# Nanobody edits against a Chryseobacterium lipocalin-like protein

The target is a lipocalin-like domain-containing protein from Chryseobacterium.

Target sequence: MKKLLFTVFTVLSFIGCSNHDDENTQTTSNPVTTQYFHPPTWIQGKWQKDGTSLYKFTNDDFYTIAGSIETSYKSILQQGASLGATSSVPETISETVYEFTIKSGSTNAEYKFKKINSTKIEWVNYPYASTVGAFYLTKQ

Starting nanobody, numbered sequentially like the target: QVQLVESGGGLVQPGRSLRLSCAASGYNISLGFSAWYRQAPGKQRELVASILPSGYTYYADSVKGRFTISRDNGKNTVYLQMNSLKPEDTAVYYCNVGFRQYWGQGTQVTVSS

Predicted complex (target, then binder):
Amino acid sequence: MKKLLFTVFTVLSFIGCSNHDDENTQTTSNPVTTQYFHPPTWIQGKWQKDGTSLYKFTNDDFYTIAGSIETSYKSILQQGASLGATSSVPETISETVYEFTIKSGSTNAEYKFKKINSTKIEWVNYPYASTVGAFYLTKQ
Amino acid sequence: QVQLVESGGGLVQPGRSLRLSCAASGYNISLGFSAWYRQAPGKQRELVASILPSGYTYYADSVKGRFTISRDNGKNTVYLQMNSLKPEDTAVYYCNVGFRQYWGQGTQVTVSS
């Protein structure tokens, strides 16, 4: 029922294939070329609240953290794509806002963060903010 | 097709304990938010406890120190351990996951002597 098989067709890239020389023409396989996450520099790093690490961003990935375990969403989405799943991560990026939605199957996971200063961000759509107030994270 | 099935409610005397369970299907609880809410007769539904993927927890003041939220990711199940129960804890308890989108049917807890 799902639209399988769609995202697979655009595999291959070809970095160059000129072959006056012989060395670079052997670029054969193509890994998944989709980069899902493009976190802005101001959010890159590891973020905690009250001594508990919650999230980590790199230049191409978003992680949730549970103690010593860091779960890469890039890896989860790449593994799903290799099994035929269709996923996407629409993003809104600015100097003060990073918003993204992880879309996988019928499930959407929305995250919105706002820069407060160089070491502090707000998790704007923390689901219980109306009960407990604004949810701030500090950089580790 | 996310489904949440709560269980573990019942009638107990004050001071006793209950453990509520919320088994999820169609949603991986290790990747999202999980919470327990309760609604007593004539009152609005209130947040009791929540747990993030990180293990970060929140408890309402009325239950702090008595209730513990936890999860078993291998069973895709969220728990609420309720100790030292009081008549004021009488309510229907609801599991909620997935950015507030998915709710269970509720399980009744009655604390009465």

All structures and binding effects described here are computed, and none is measured.

## The CDRs and the target's Trp123–Tyr128 stretch

F33D+Y56L+R100F is predicted to be strongly deleterious. In the starting binder, Phe33 (CDR1) lies against target Trp123 and Pro127, and Arg100 (CDR3) also touches Pro127. Binder Tyr56 (CDR2) meets target Lys49, Asp50, Thr52 and Phe135, with a hydrogen bond to Asp50 that leucine's side chain cannot make. The mutant has no reliable modelled pose, and the three edits cannot be judged separately.

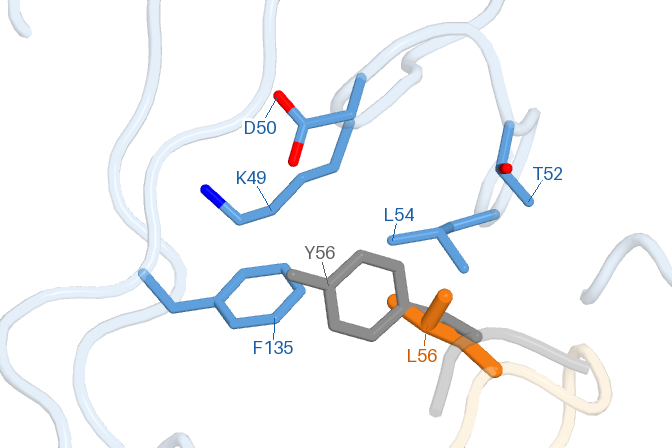
Y56L near target Lys49, Asp50, Thr52 and Phe135, with the old side chain gray, the new one orange and target residues blue. These views use one predicted model apiece and draw its polar contacts as dashes; only those that persist from model to model count as bonds in the text.

S50D+L52D+S54R also underperforms badly in silico and cannot be placed with confidence. In the parent sequence, these CDR2 residues cover largely nonpolar surface: Ser50 touches target Tyr128, Leu52 touches target Leu54, Trp123 and Tyr126, and Ser54 touches target Leu54. Pulling three charges out of water onto that surface is probably costly.

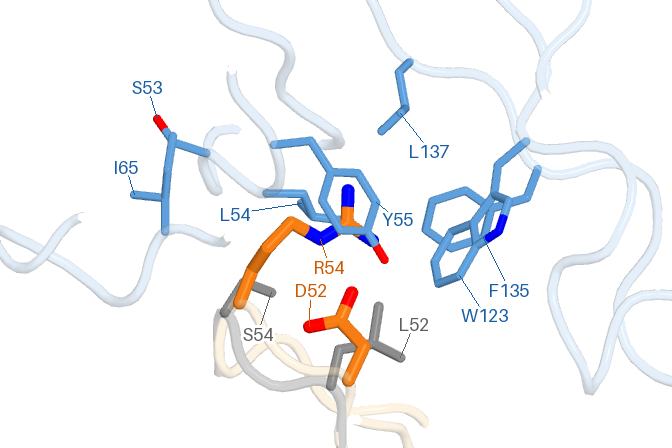
S54R and L52D, laid onto the earlier pose, near target Leu54, Trp123 and Phe135.

With F33D alone, predicted affinity increases greatly. Binder residue 33 gives up target Trp123 and Pro127 and, as aspartate, hydrogen-bonds to target Tyr128. Binder Phe99, already against target Ala109 and Tyr111, picks up both vacated residues. The smaller side chain seems to add a polar anchor while letting another ring take over the packing. This mutant becomes the parent sequence.

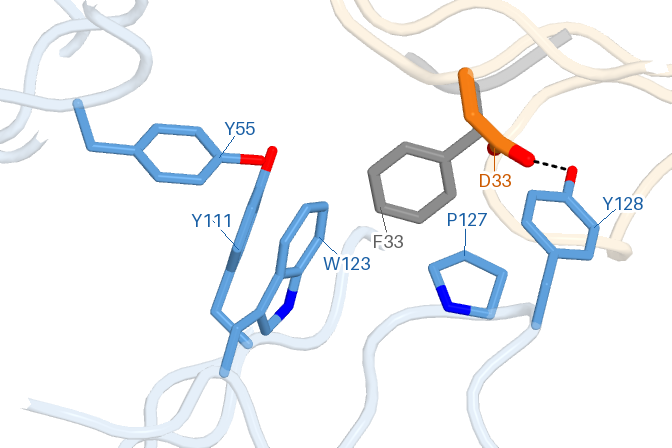
F33D beside target Trp123, Pro127 and Tyr128.

Y27R+L52F is far inferior by the score, with no dependable pose. Binder Tyr27 has no consistent target contact to lose, whereas Leu52 rests on target Trp123 and Tyr126. A rigid phenyl ring may fit poorly there, though an indirect effect of Arg27 on CDR1 remains possible.

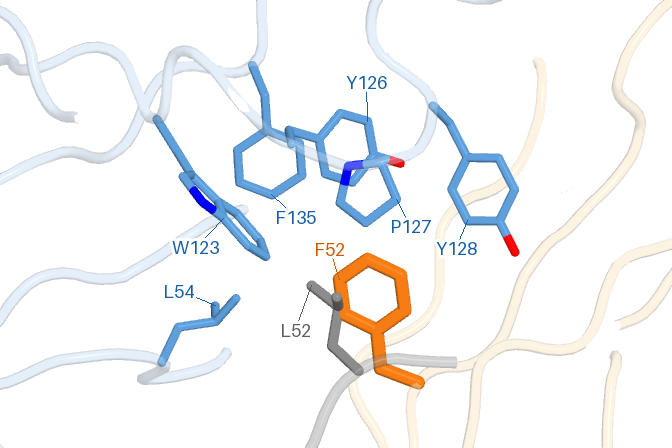
L52F near target Trp123, Tyr126 and Phe135.

For N28V+Y56R+F99W, predicted affinity decreases sharply and the binding mode becomes uncertain. Binder Asn28 makes no lasting contact, but the other edits alter well-connected aromatics. Arginine replaces the Tyr56 ring with a positive charge near target Lys49, and tryptophan enlarges a residue already surrounded by target Ala109, Tyr111, Trp123 and Pro127. Either could be responsible.

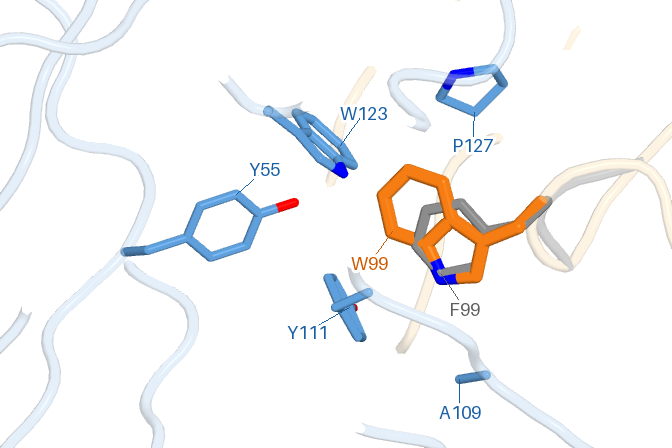
F99W, laid onto the earlier pose, near target Ala109, Tyr111, Trp123 and Pro127.

N28V+S34N+L52F is predicted to be highly deleterious, again without a trustworthy pose. In the parent sequence, Ser34 only grazes target Tyr128 and Asn28 has no regular partner. Seeing L52F in a second poor mutant adds to the suspicion of crowding at target Trp123 and Tyr126, without isolating it.

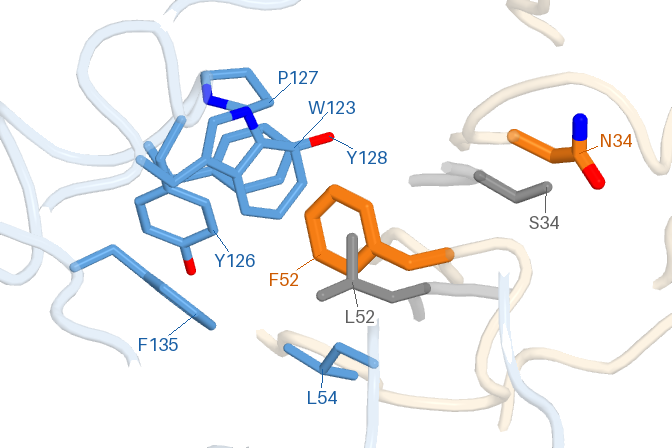
L52F and S34N near target Trp123, Tyr126 and Tyr128.

## CDR2 and the target strand around Leu54

A35M+S50F+S54Y underperforms the parent sequence by a wide margin in silico. It enlarges three small binder residues: Ala35 and Ser50 against target Tyr128, and Ser54 against target Leu54. No convincing complex emerges. The combined bulk may be too much, which does not mean that every one of these sites is tight.

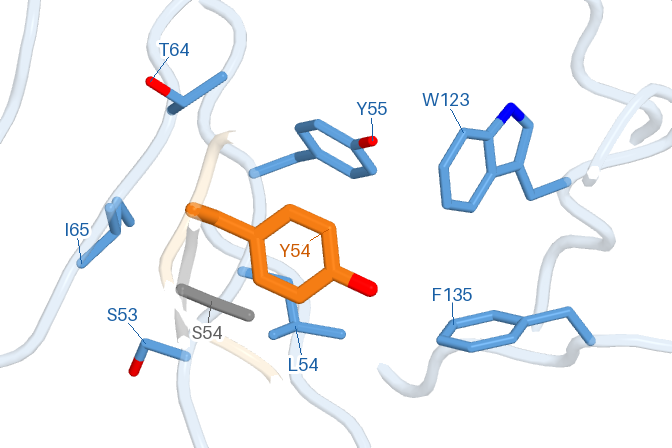
S54Y near target Ser53, Leu54, Thr64 and Ile65.

S54N on its own causes a large decrease in predicted affinity. Locally it looks attractive: the asparagine keeps serine's contact with target Leu54, hydrogen-bonds to that residue's backbone and reaches target Thr64. But the binder shifts, bringing CDR1 into new contacts with target Thr107 and Tyr73 while binder Tyr56 loses its hydrogen bond to target Asp50. The new contacts apparently do not make up for the displacement.

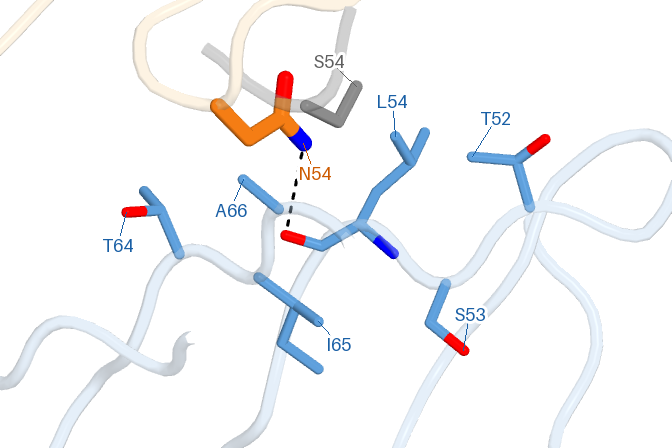
S54N beside target Leu54 and Thr64.

## CDR3 and the target loops at Thr107 and Pro127

N96T+R100E+Y102W is superior by the score and becomes the parent sequence. Binder residue 96 loses a faint contact with target Tyr128. Arg100 touches target Pro127 and hydrogen-bonds to its backbone, whereas Glu100 lies against Tyr128. Binder Tyr102 hydrogen-bonds to the backbone of target Ser106, whereas Trp102 leans on Thr107. With two hydrogen bonds exchanged for packing, the contacts do not clearly explain the gain, and no single edit can be credited.

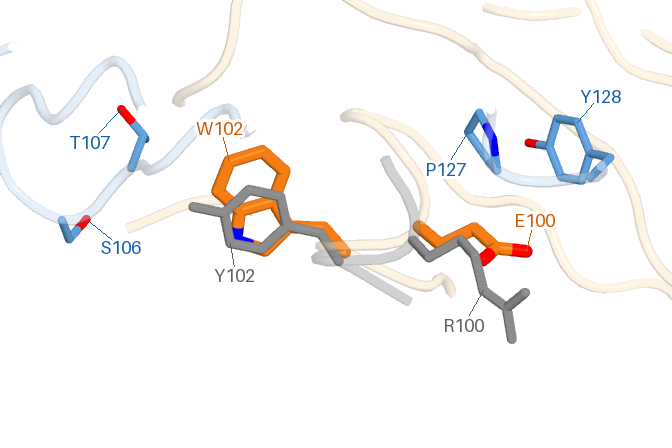
R100E and Y102W near target Ser106, Thr107, Pro127 and Tyr128.

## The target's aromatic surface and Asp50 loop

L52W is predicted to be severely deleterious, leaving no well-defined pose. Binder Leu52 at this stage nestles among target Trp123, Tyr126 and Phe135. This single edit shows that hydrophobicity is not enough. Together with the aspartate and phenylalanine mutants, it suggests that the site needs a nonpolar side chain of moderate size.

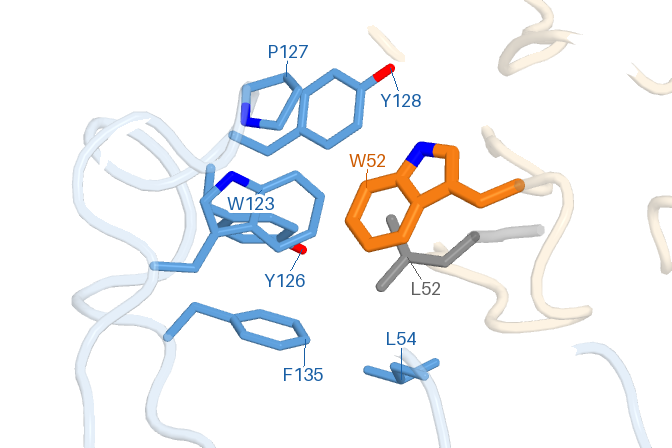
L52W among target Trp123, Tyr126 and Phe135.

L31V+S54T+Y56F is much inferior by the score, conservative as each edit looks. Binder Leu31's backbone hydrogen bond to target Tyr73 fades to a glancing contact with valine. Thr54 keeps target Leu54 and adds Ile65. Phe56 retains target Lys49 and Phe135 and gains Leu54, but loses Thr52 and the Asp50 hydrogen bond. The binder also moves, taking its Leu52 off target Tyr126, so several losses may contribute.

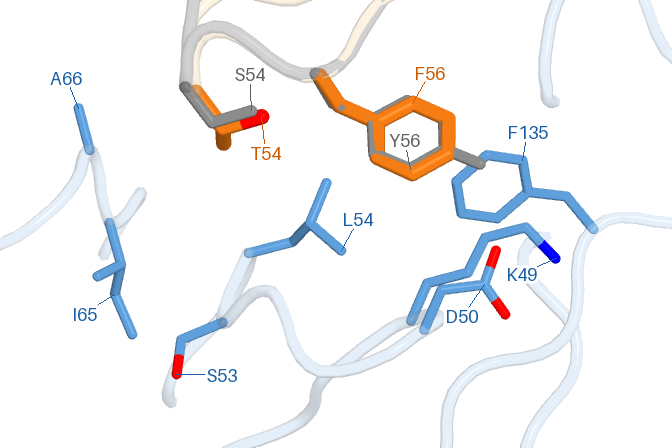
Y56F and S54T, with the old binder laid onto the new pose, near target Lys49, Asp50, Leu54 and Ile65.

Predicted affinity decreases steeply for Y56F+F99L. Without the hydroxyl, binder residue 56 again keeps target Lys49 and Phe135 but loses Asp50 and Thr52. Binder Leu99 touches target Ala109 and Pro127 but misses Tyr111 and Trp123, both of which phenylalanine reaches. The missing hydrogen bond and the lost aromatic packing are both plausible causes.

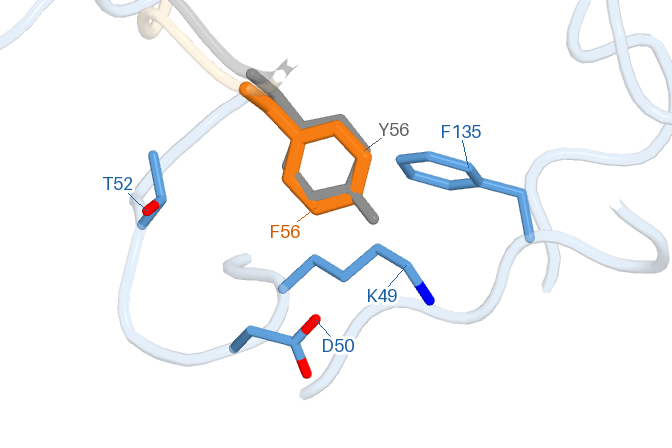
Y56F near target Lys49, Asp50, Thr52 and Phe135.

L31I+D33R underperforms heavily in silico, and its placement is unreliable. In the parent sequence, Leu31's backbone bonds to target Tyr73, while Asp33 both touches and hydrogen-bonds to target Tyr128. Arginine turns that short acceptor into a long, positive donor, a likely mismatch. Isoleucine's branch near the backbone could also disturb CDR1.

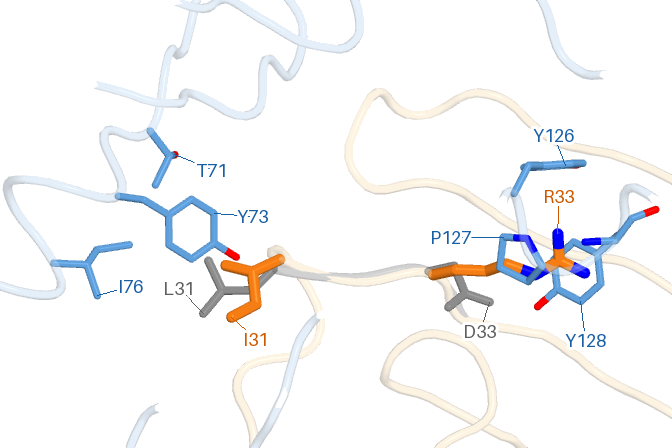
L31I and D33R, laid onto the earlier pose, near target Tyr73, Pro127 and Tyr128.

S50Y is predicted to be roughly neutral. The tyrosine keeps serine's contact with target Tyr128 and adds packing and a hydrogen bond with target Tyr126. Binder Leu47 gains target Thr131, but binder Leu52 loses Tyr126, so the gains may be offset. A ring evidently fits here, which suggests that bulk at position 50 alone does not explain A35M+S50F+S54Y. The parent sequence keeps serine.

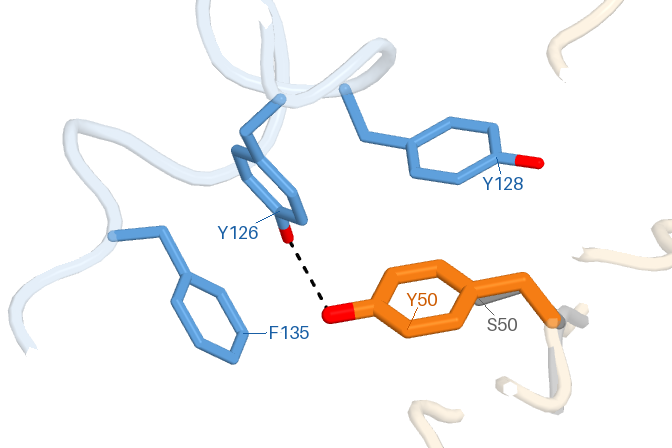
S50Y beside target Tyr126 and Tyr128.

Y56W leaves predicted affinity about unchanged and is not carried forward. Like tyrosine, tryptophan touches target Lys49, Thr52 and Phe135 and hydrogen-bonds to Asp50, presumably through its indole NH. The pose moves, and binder Ala35 and Leu52 lose target Tyr128 and Tyr126, respectively. That this is tolerated suggests the useful feature at 56 is a ring carrying a hydrogen-bond donor.

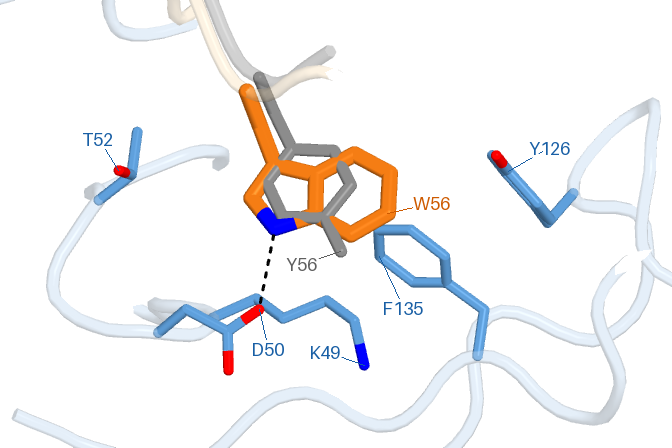
Y56W near target Lys49, Asp50, Thr52 and Phe135.

S54N+Y56F+Y58F is far inferior by the score and yields no credible pose. It combines S54N, already costly alone next to target Leu54, with removal of the Tyr56 hydroxyl that bonds to target Asp50. Those edits could account for the result, so little is learned about binder Tyr58, which normally rests on target Val132.

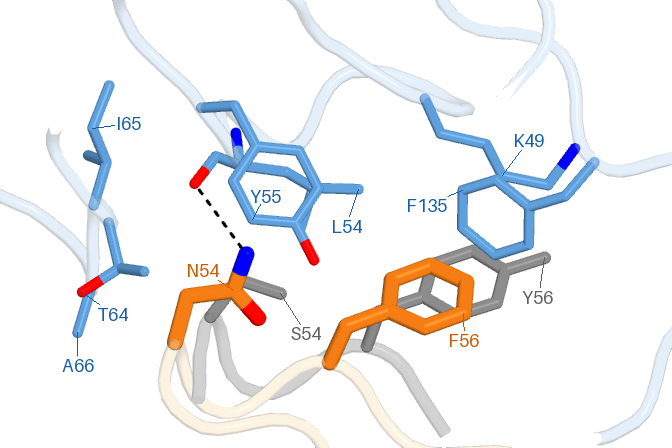
Y56F and S54N near target Lys49, Leu54, Thr64 and Phe135.

## CDR3 and CDR1 at target Pro127 and Tyr128

G98P+E100R outperforms the parent sequence in silico and replaces it. Binder residue 98 has no stable target contact as glycine or proline, though proline may stiffen CDR3. The restored Arg100 keeps glutamate's contact with target Tyr128 and regains the hydrogen bond to the Pro127 backbone. Binder Asp33, Leu47 and Phe99 add contacts with target Pro127, Thr131 and Glu110, respectively. The two edits' shares cannot be separated, but the earlier CDR3 gain may have owed little to Glu100.

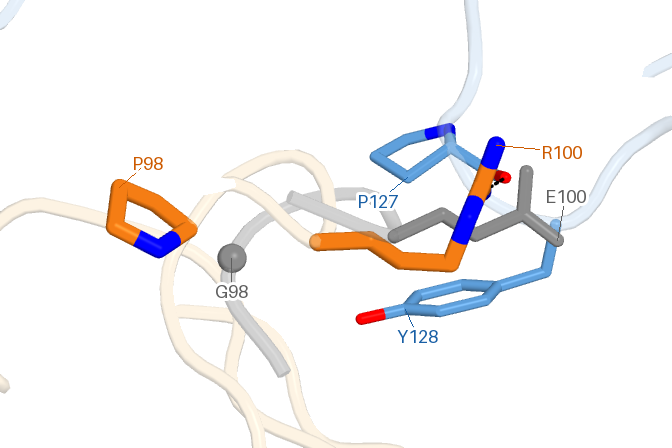
E100R and G98P near target Pro127 and Tyr128.

D33G is predicted to be deleterious and is dropped. Glycine loses aspartate's packing against target Pro127 and Tyr128 and its hydrogen bond to Tyr128. The binder shifts and its Pro98 reaches target Pro127, but binder Leu31, Leu52 and Phe99 lose their contacts with target Tyr73, Leu54 and Glu110, respectively. Aspartate therefore seems to hold the pose in place as well as leave room for Phe99.

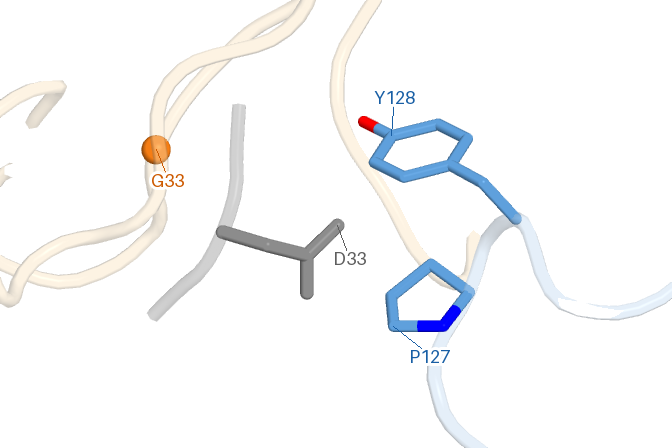
D33G beside target Pro127 and Tyr128.

## What this target wants from a binder

The best design overall carries F33D+N96T+G98P+Y102W, with position 100 back at arginine. Its predicted affinity is far above that of the starting nanobody, and its interface is modelled with confidence.

Final sequence: QVQLVESGGGLVQPGRSLRLSCAASGYNISLGDSAWYRQAPGKQRELVASILPSGYTYYADSVKGRFTISRDNGKNTVYLQMNSLKPEDTAVYYCTVPFRQWWGQGTQVTVSS

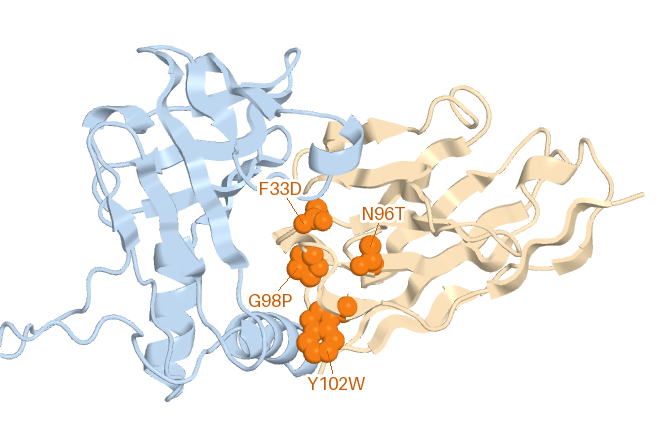
The final complex, with the target pale blue, the binder pale orange and side chains that differ from the start as orange spheres.

The predictions favor a binder built around target Tyr128, which is contacted by binder Asp33, Ala35, Ser50, Arg100 and the framework residues Tyr37 and Leu47. The clearest preference is at position 33, where aspartate, a short hydrogen-bond acceptor, beats both phenylalanine and glycine. Position 50 accepts serine or tyrosine.

Nearby, the predictions favor nonpolar side chains of the right size: leucine at binder 52 against target Leu54, Trp123 and Tyr126, and phenylalanine at binder 99 against target Tyr111, Trp123 and Pro127. They also favor small serine at binder 54, and an aromatic donor at 56, tyrosine or tryptophan, that can reach target Asp50. Thr96, Pro98, Arg100 and Trp102 are supported only in combination. Of these, only Arg100 contacts the target in the final model, where it and binder Gln101 bond to the backbone of target Pro127 and Asn108, respectively.

The clearest edits to avoid are L52W, S54N and D33G, each predicted to be deleterious alone. Evidence from combined edits also argues against several charges in CDR2, arginine at 33, removing the donor at 56 and resizing Phe99. An added hydrogen bond is expected to help only if it does not cost the binder the contacts it already has.